Student: The target is the [ribosomal protein bS18]-alanine N-acetyltransferase from Pseudomonadota, possibly one domain of it.

Its sequence is: MDDAPAIAAMSRVLIEHGLAWSWTEERVERCLRNRDCVVLAARDRRRVIGFAIMEFYAIHAHLNLLAVQPGYQRQGVGRQLLEWLEASARTAGIFKVHLELRAGNAEARKFYERLGFREAGRRPAYYDGREDAVRMLHDLIVTSTSPAERQ

The starting minibinder, 66 residues long, is: MIKIYLLVEDSRTGKVVELELPPDGPYVFDDFTEEEAEIIRRKFAEAGPNLARHAQILREVLDRRR

Backbone model:
Amino acid sequence: MDDAPAIAAMSRVLIEHGLAWSWTEERVERCLRNRDCVVLAARDRRRVIGFAIMEFYAIHAHLNLLAVQPGYQRQGVGRQLLEWLEASARTAGIFKVHLELRAGNAEARKFYERLGFREAGRRPAYYDGREDAVRMLHDLIVTSTSPAERQ
Amino acid sequence: MIKIYLLVEDSRTGKVVELELPPDGPYVFDDFTEEEAEIIRRKFAEAGPNLARHAQILREVLDRRR
Repeated sequence: MDDAPAIAAMSRVLIEHGLAWSWTEERVERCLRNRDCVVLAARDRRRVIGFAIMEFYAIHAHLNLLAVQPGYQRQGVGRQLLEWLEASARTAGIFKVHLELRAGNAEARKFYERLGFREAGRRPAYYDGREDAVRMLHDLIVTSTSPAERQ
Repeated sequence: MIKIYLLVEDSRTGKVVELELPPDGPYVFDDFTEEEAEIIRRKFAEAGPNLARHAQILREVLDRRR
């Protein structure tokens, strides 16, 4: 079972197209060994068709990668991956999730906006000196009756 | 059918194991075998400082399945 090669190949094609490939198999394997990193895969039978990688820091989490094969998009796979990771963040006491996406990726931007992310900044020429990154933030805090949640 | 898995390195073998996640969230682990649960317990016993609270809660859930 070789999830790291499949994830690295998907990142190269779906996320890093036109960029220098940085999410190699070795980097994915480091995330699998990283005690503050969670890696999920989505499968249709034997085929890896989606994945996500979230890294946890002291006061926030960072969604490093999330991708779904084009033939499987719009079926809730990306939402399920992200929601599981955000539930893990809440359990860890982390209520801010950050990510970067390529400024030209309007589809990804709309996906994250529907899921509660908002733009929180831009990084000019972030991707290979050629494309801006949009920084997005999801604040996971919701209105609640806080004493019941502590129980 | 599309299924979602948590990818865990089994520290005893160095191999990555795929652990099928229930559809309703990270704290419902009714479908794990005892062997899978032990792999999860070892992974989160070694969790870093930022995941320590998550690891404790997850261990408690898994320990109830014993």

Where does it sit?

Tutor: Its first strand pairs with the target strand through V39, A41 and R43, while its loops and helices reach target R35, W84 and T91. All structures and binding changes here come from computer prediction, not laboratory measurement. Each step edits the best binder so far, called the reference.

Student: Binder L6 rests on target L40, and binder E9 on target R33. What does L6E+E9D do?

Tutor: The modelled interaction gets much weaker, and no reliable pose emerges. A charge against hydrophobic target L40 is a plausible cause, though the edits aren't separated.

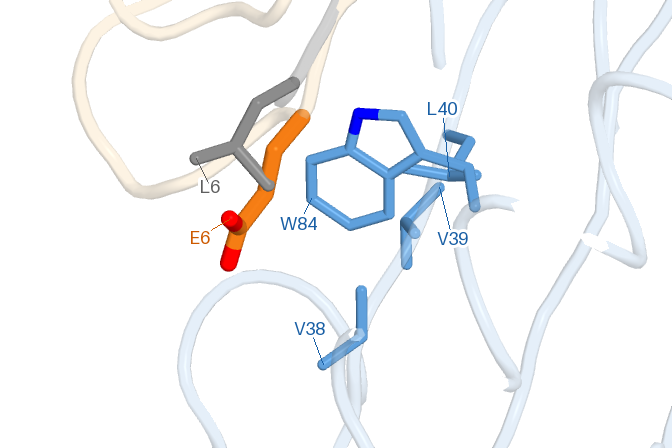
L6E beside target V38, V39, L40 and W84, with the old side chain gray, the new one orange and target residues blue. Here and below, any dashes link polar atoms that lie close in one sampled model; the discussion ignores those that don't recur across predictions.

Student: What about P49L, at a loop proline that grazes target D36?

Tutor: The modelled interaction gets stronger, so P49L joins the reference. The leucine has no consistent partner, but binder V16 and A47 now meet target L32 and R35, respectively. Perhaps removing proline lets the loop settle differently.

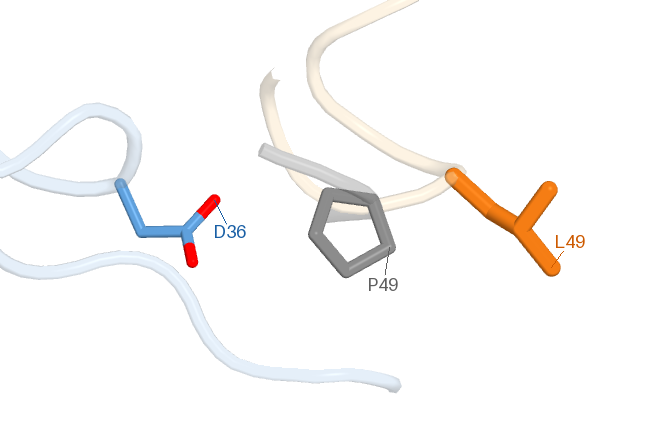
P49L beside target D36.

Student: In the binder's second helix, A52 has no regular partner, while H54 hydrogen-bonds to target S88 and touches T91 and A92. And with A52R+H54E?

Tutor: The modelled interaction weakens. The binder shifts, neither new residue steadily engages the target, and contacts elsewhere disappear. Losing the histidine's bonds may matter, but the arginine could contribute.

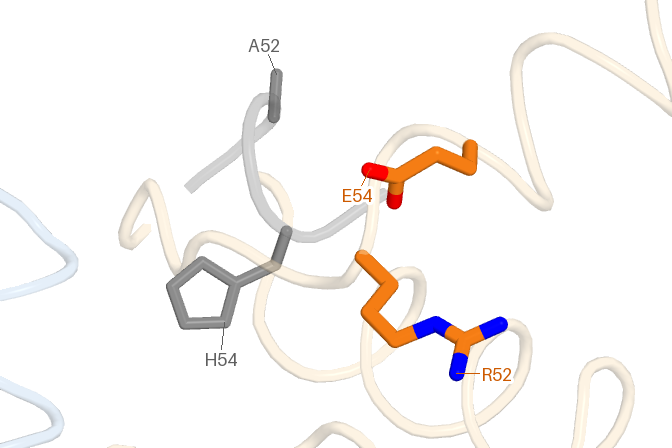
A52R+H54E, with the old binder laid onto the new pose and no target residue near enough to draw.

Student: Binder N50, in a loop, hydrogen-bonds to the backbone of target Y57. How does N50W fare?

Tutor: It gives a weaker modelled interaction. Tryptophan lies against target V38, F56 and A92, which apparently doesn't repay losing that bond and binder V16's contact with target L32.

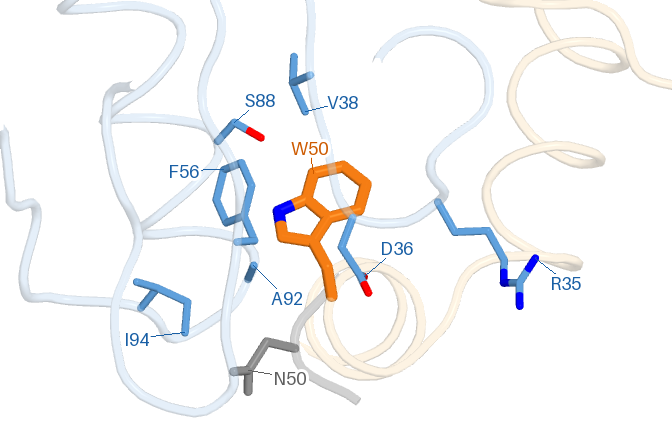
N50W among target R35, D36, V38, F56 and A92.

Student: Binder Y5 pairs backbones with target A41 and leans on R43. What happens with Y5A?

Tutor: The modelled interaction gets weaker, leaving the pose uncertain. Alanine can make the same backbone bond, so the ring probably matters, either against target R43 or in supporting the binder's strand.

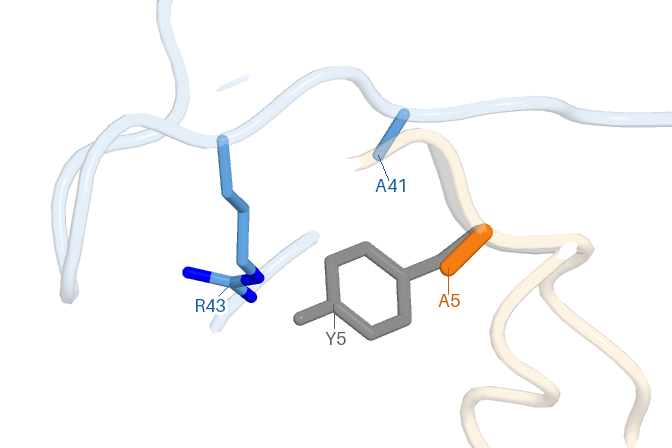
Y5A beside target A41 and R43.

Student: And I57A, at a second-helix residue touching target T91?

Tutor: The modelled interaction weakens, and the binder can't be placed reliably. Alanine may be too small to maintain that contact or the helix's own packing.

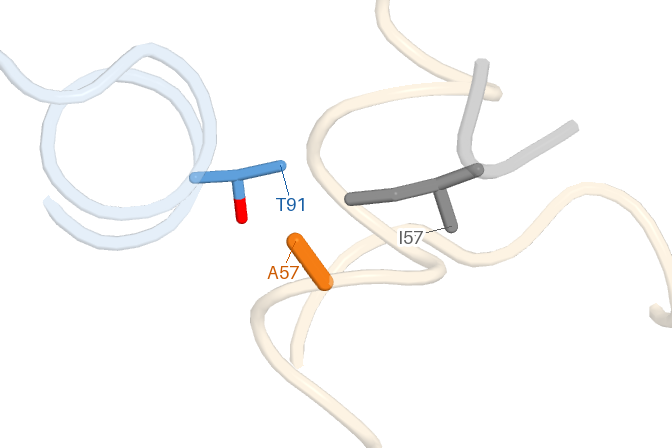
I57A near target T91, with the variant laid onto the earlier pose.

Student: Binder Y27 touches target W84, and binder N50 bonds to target Y57's backbone. What does Y27K+N50E do?

Tutor: The result is a weaker modelled interaction. In a shifted pose, lysine finds no lasting partner and glutamate only brushes target R35. Either lost loop contact could be responsible.

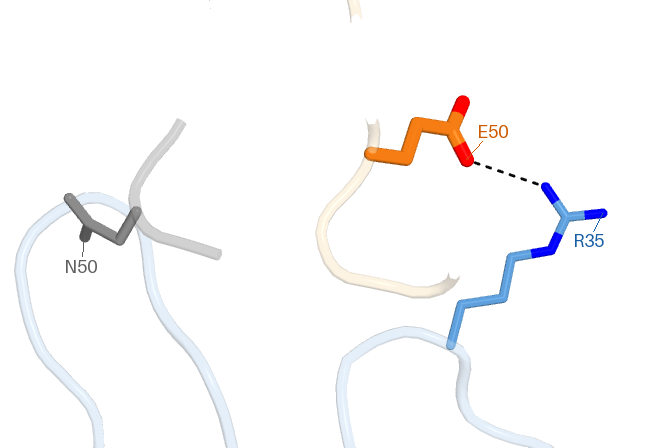
N50E near target R35, with the old binder laid onto the new pose.

Student: Binder L7 contacts target D3, L32, V39 and A41, pairing backbones with V39. What about L7V?

Tutor: The modelled interaction is about the same, and the reference stays. Valine keeps those contacts, so a smaller hydrophobic side chain seems sufficient on this strand.

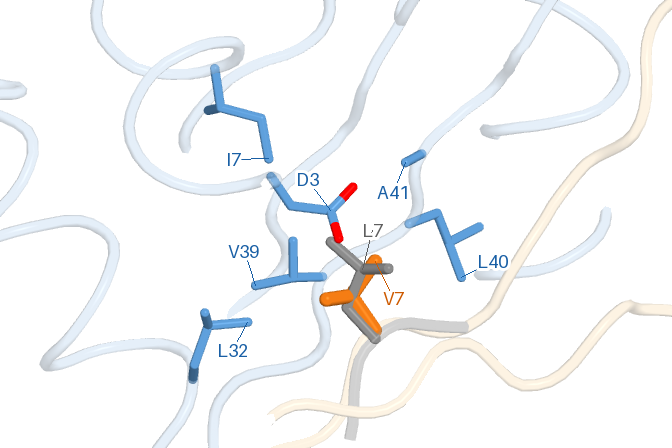
L7V among target D3, I7, L32, V39 and A41.

Student: Binder L6 lies against target L40 and W84, and binder A47, in the first helix, against target R35. How does L6F+A47Y compare?

Tutor: It weakens the modelled interaction. Phenylalanine keeps target L40 but trades W84 for V38, while tyrosine only skims target R35 and D36. Extra bulk at either position may disturb the fit.

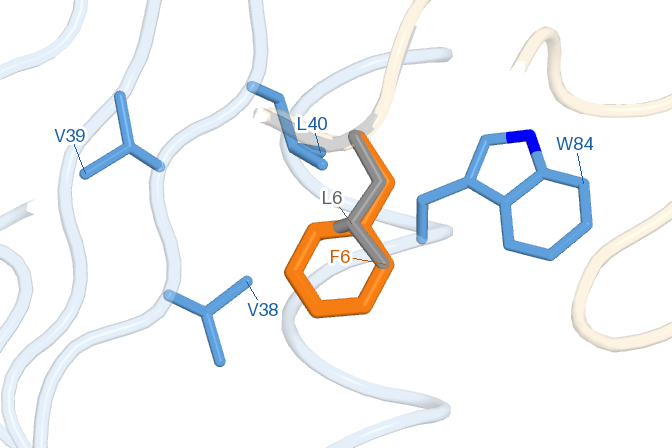
L6F beside target V38, V39, L40 and W84.

Student: I40L+N50E changes a first-helix residue with no regular target contact, plus the asparagine bonded to target Y57. What follows?

Tutor: A much weaker modelled interaction, without a dependable pose. Every variant replacing binder N50 has lost ground, suggesting asparagine suits this arrangement, but I40L's share is unknown.

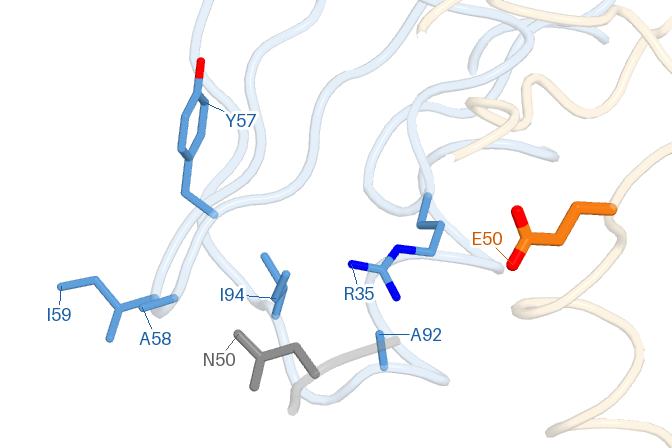
N50E near target R35, Y57, A58 and A92, with the variant laid onto the earlier pose.

Student: From the first helix, binder K43 hydrogen-bonds to the backbone of target N34 and C37. What does K43Y do?

Tutor: The modelled interaction gets weaker. Tyrosine rests on target R35 without those bonds, and new bonds elsewhere don't compensate. Lysine's flexible, positively charged tip probably suits these backbone carbonyls better.

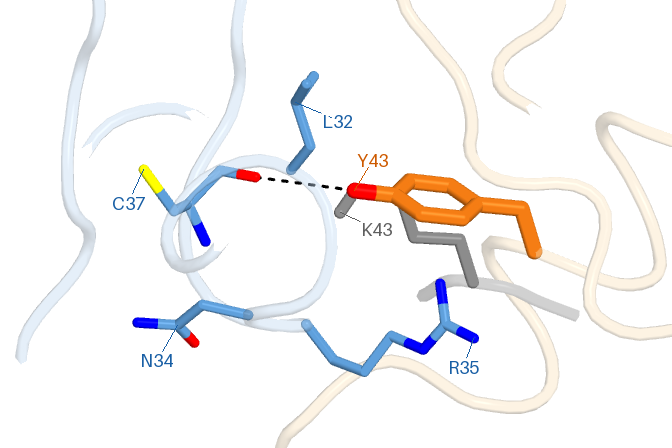
K43Y beside target L32, N34, R35 and C37.

Student: And L21A, where a binder loop covers target L40 and W84?

Tutor: Here the modelled interaction weakens, with no trustworthy placement. Alanine likely covers too little of that hydrophobic patch.

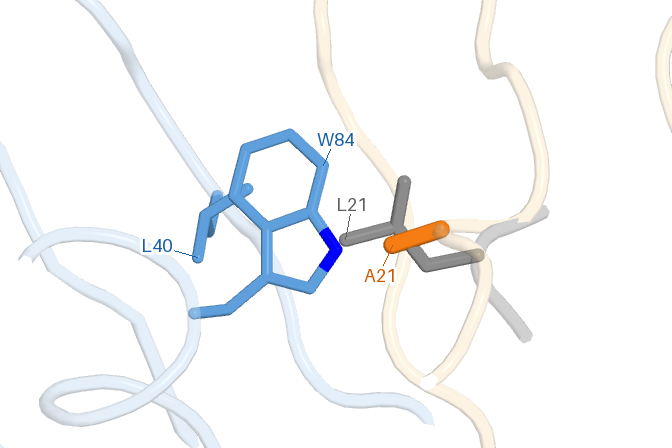
L21A beside target L40 and W84.

Student: Back at binder L7, against target D3, L32, V39 and A41, what about L7W?

Tutor: The modelled interaction becomes weaker. Tryptophan retains those partners and adds target M1, I7 and V48, but the binder's second helix loses contacts with target D36 and A92. The large ring may improve local coverage at the expense of the overall fit.

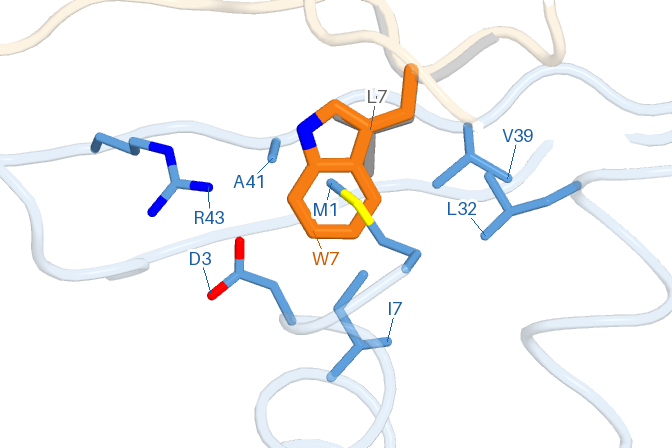
L7W among target M1, D3, I7, L32, V39 and A41.

Student: Binder E46 has a salt bridge and a backbone hydrogen bond to target R35, and binder L51 touches target D36 and F56. What comes of E46H+L51Q?

Tutor: The modelled interaction holds roughly level, so neither edit is kept. Histidine preserves the backbone bond and packing with target R35, and glutamine touches only target D36. The salt bridge seems dispensable, unless the edits offset each other.

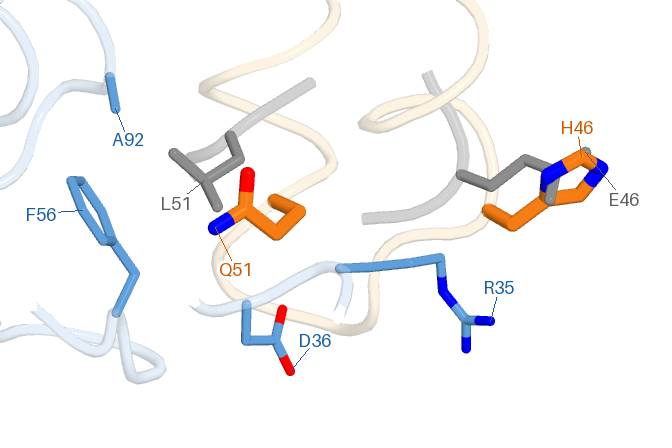
E46H+L51Q near target R35, D36, F56 and A92.

Student: How does L21I fare, at the leucine over target L40 and W84?

Tutor: It leaves the modelled interaction essentially unchanged, and the reference keeps leucine. Isoleucine reaches both partners. Together with L21A, this suggests hydrophobic size matters more here than branching.

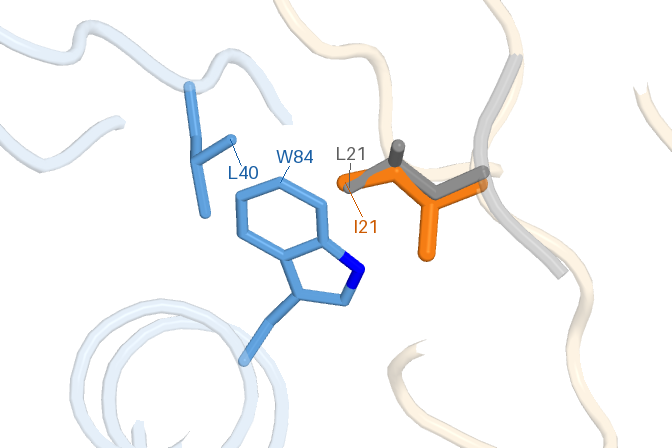
L21I beside target L40 and W84.

Student: Binder E9 now only grazes target L32 and R33, while binder F44, in the first helix, contacts target V38. What does E9M+F44L do?

Tutor: The modelled interaction gets much stronger, and both edits enter the reference. The binder moves: M9 lies along target E29, L32 and R33 and forms a backbone-to-backbone bond with L32, while binder L44 has no persistent target contact. Binder L49 gains a backbone bond to target T91, though binder E46 loses its bond to target R35.

Methionine may suit the nonpolar parts of that target helix and avoid repelling E29, while the smaller leucine may permit the shift. Neither edit can take the credit alone.

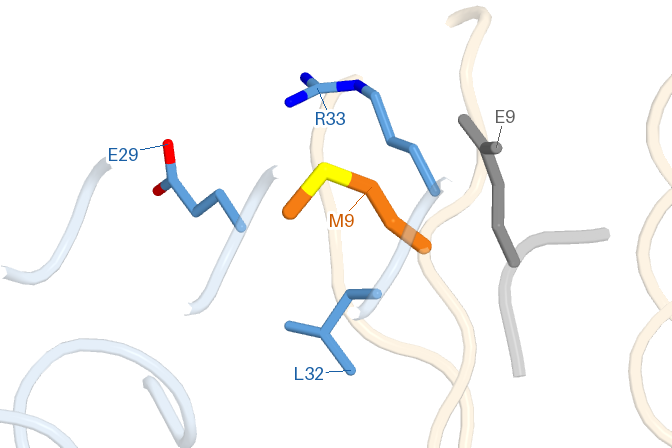
E9M beside target E29, L32 and R33.

Student: Binder L49 now touches target W84 as well as bonding to T91. What if L49P restores the proline?

Tutor: The modelled interaction becomes much weaker. Proline merely brushes target D36, and binder M9 loses its backbone bond to target L32. Proline restricts the backbone and lacks an amide hydrogen, so it probably prevents this loop arrangement, consistent with the earlier gain from P49L.

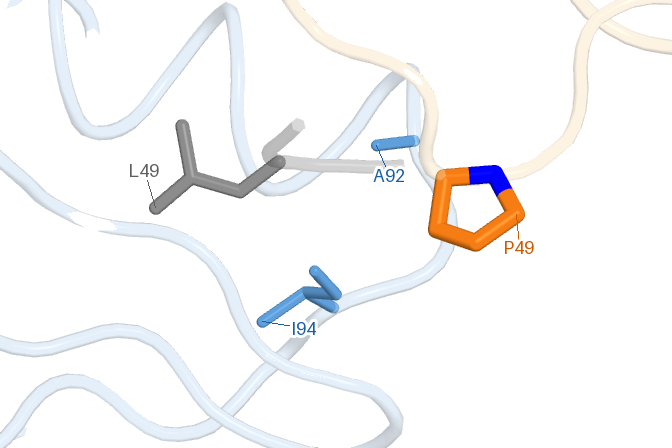
L49P near target A92 and I94, with the old binder laid onto the new pose.

Student: On the second strand, binder E18 forms a salt bridge with target R43 and lies near target D3. What about E18S?

Tutor: It strengthens the modelled interaction and is carried into the reference. Serine hydrogen-bonds to target R43, although binder I4 loses contact with target L40. Removing a negative charge beside target D3 plausibly outweighs giving up the salt bridge.

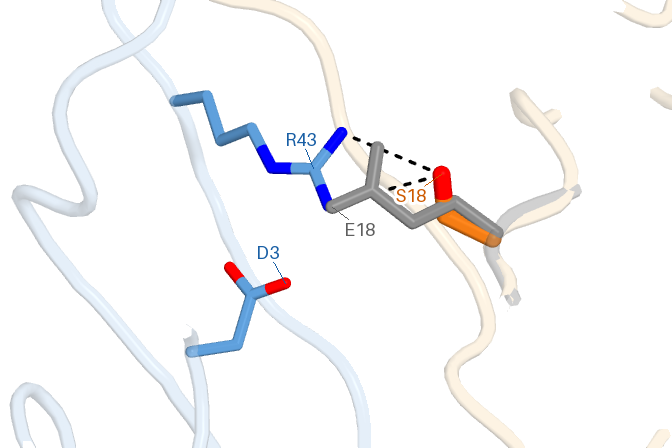
E18S beside target D3 and R43.

Student: Binder I4, on the first strand, sits against target Q80, L81 and W84. What does I4N do?

Tutor: The modelled interaction gets much weaker, and no pose is convincing. Polar asparagine is probably a poor match for this largely hydrophobic surface.

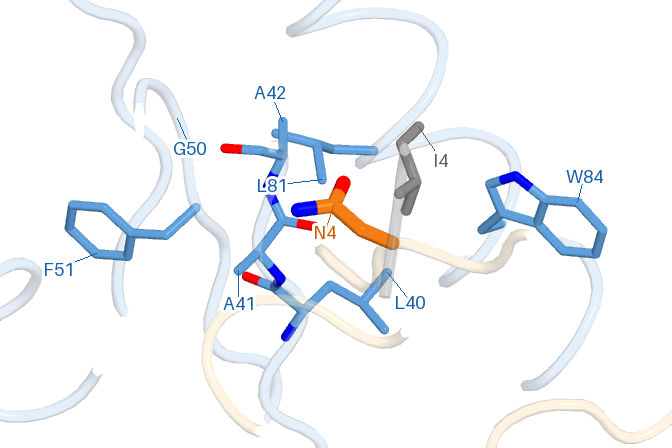
I4N near target L40, F51, L81 and W84, with the variant laid onto the earlier pose.

Student: Which design is best overall?

Tutor: The one carrying E9M+E18S+F44L+P49L. Its modelled interaction is much stronger than the starting design's, and its interface is predicted with confidence.

Its sequence is: MIKIYLLVMDSRTGKVVSLELPPDGPYVFDDFTEEEAEIIRRKLAEAGLNLARHAQILREVLDRRR

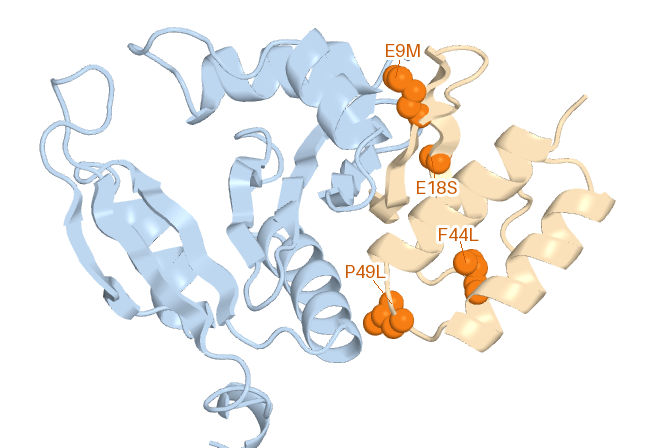
The whole final complex, with the target pale blue, the binder pale orange and side chains that differ from the start as orange spheres.

Student: So what does this target want from a binder?

Tutor: The predictions favor a paired strand, with binder K3, Y5 and L7 making backbone bonds to target R43, A41 and V39. Along it, they prefer hydrophobic I4 and L6, tyrosine over alanine at 5, and a modest side chain such as leucine or valine at 7. They also favor M9 against the helix bearing target L32, though it was only assessed together with F44L.

Elsewhere on the binder, they favor a neutral hydrogen-bonding residue at 18, leucine or isoleucine at 21, and leucine over proline at 49. In the best design, binder I4, L21, P22, L49 and L51 all gather around target W84.

They argue against polar or charged residues facing that hydrophobic patch, a negative charge beside target D3, tryptophan at binder position 7, and trimming binder Y5, L21 or I57 to alanine. Variants replacing binder K43, N50 or H54 also fare worse, but only the earlier pose was examined, so those preferences may not carry over.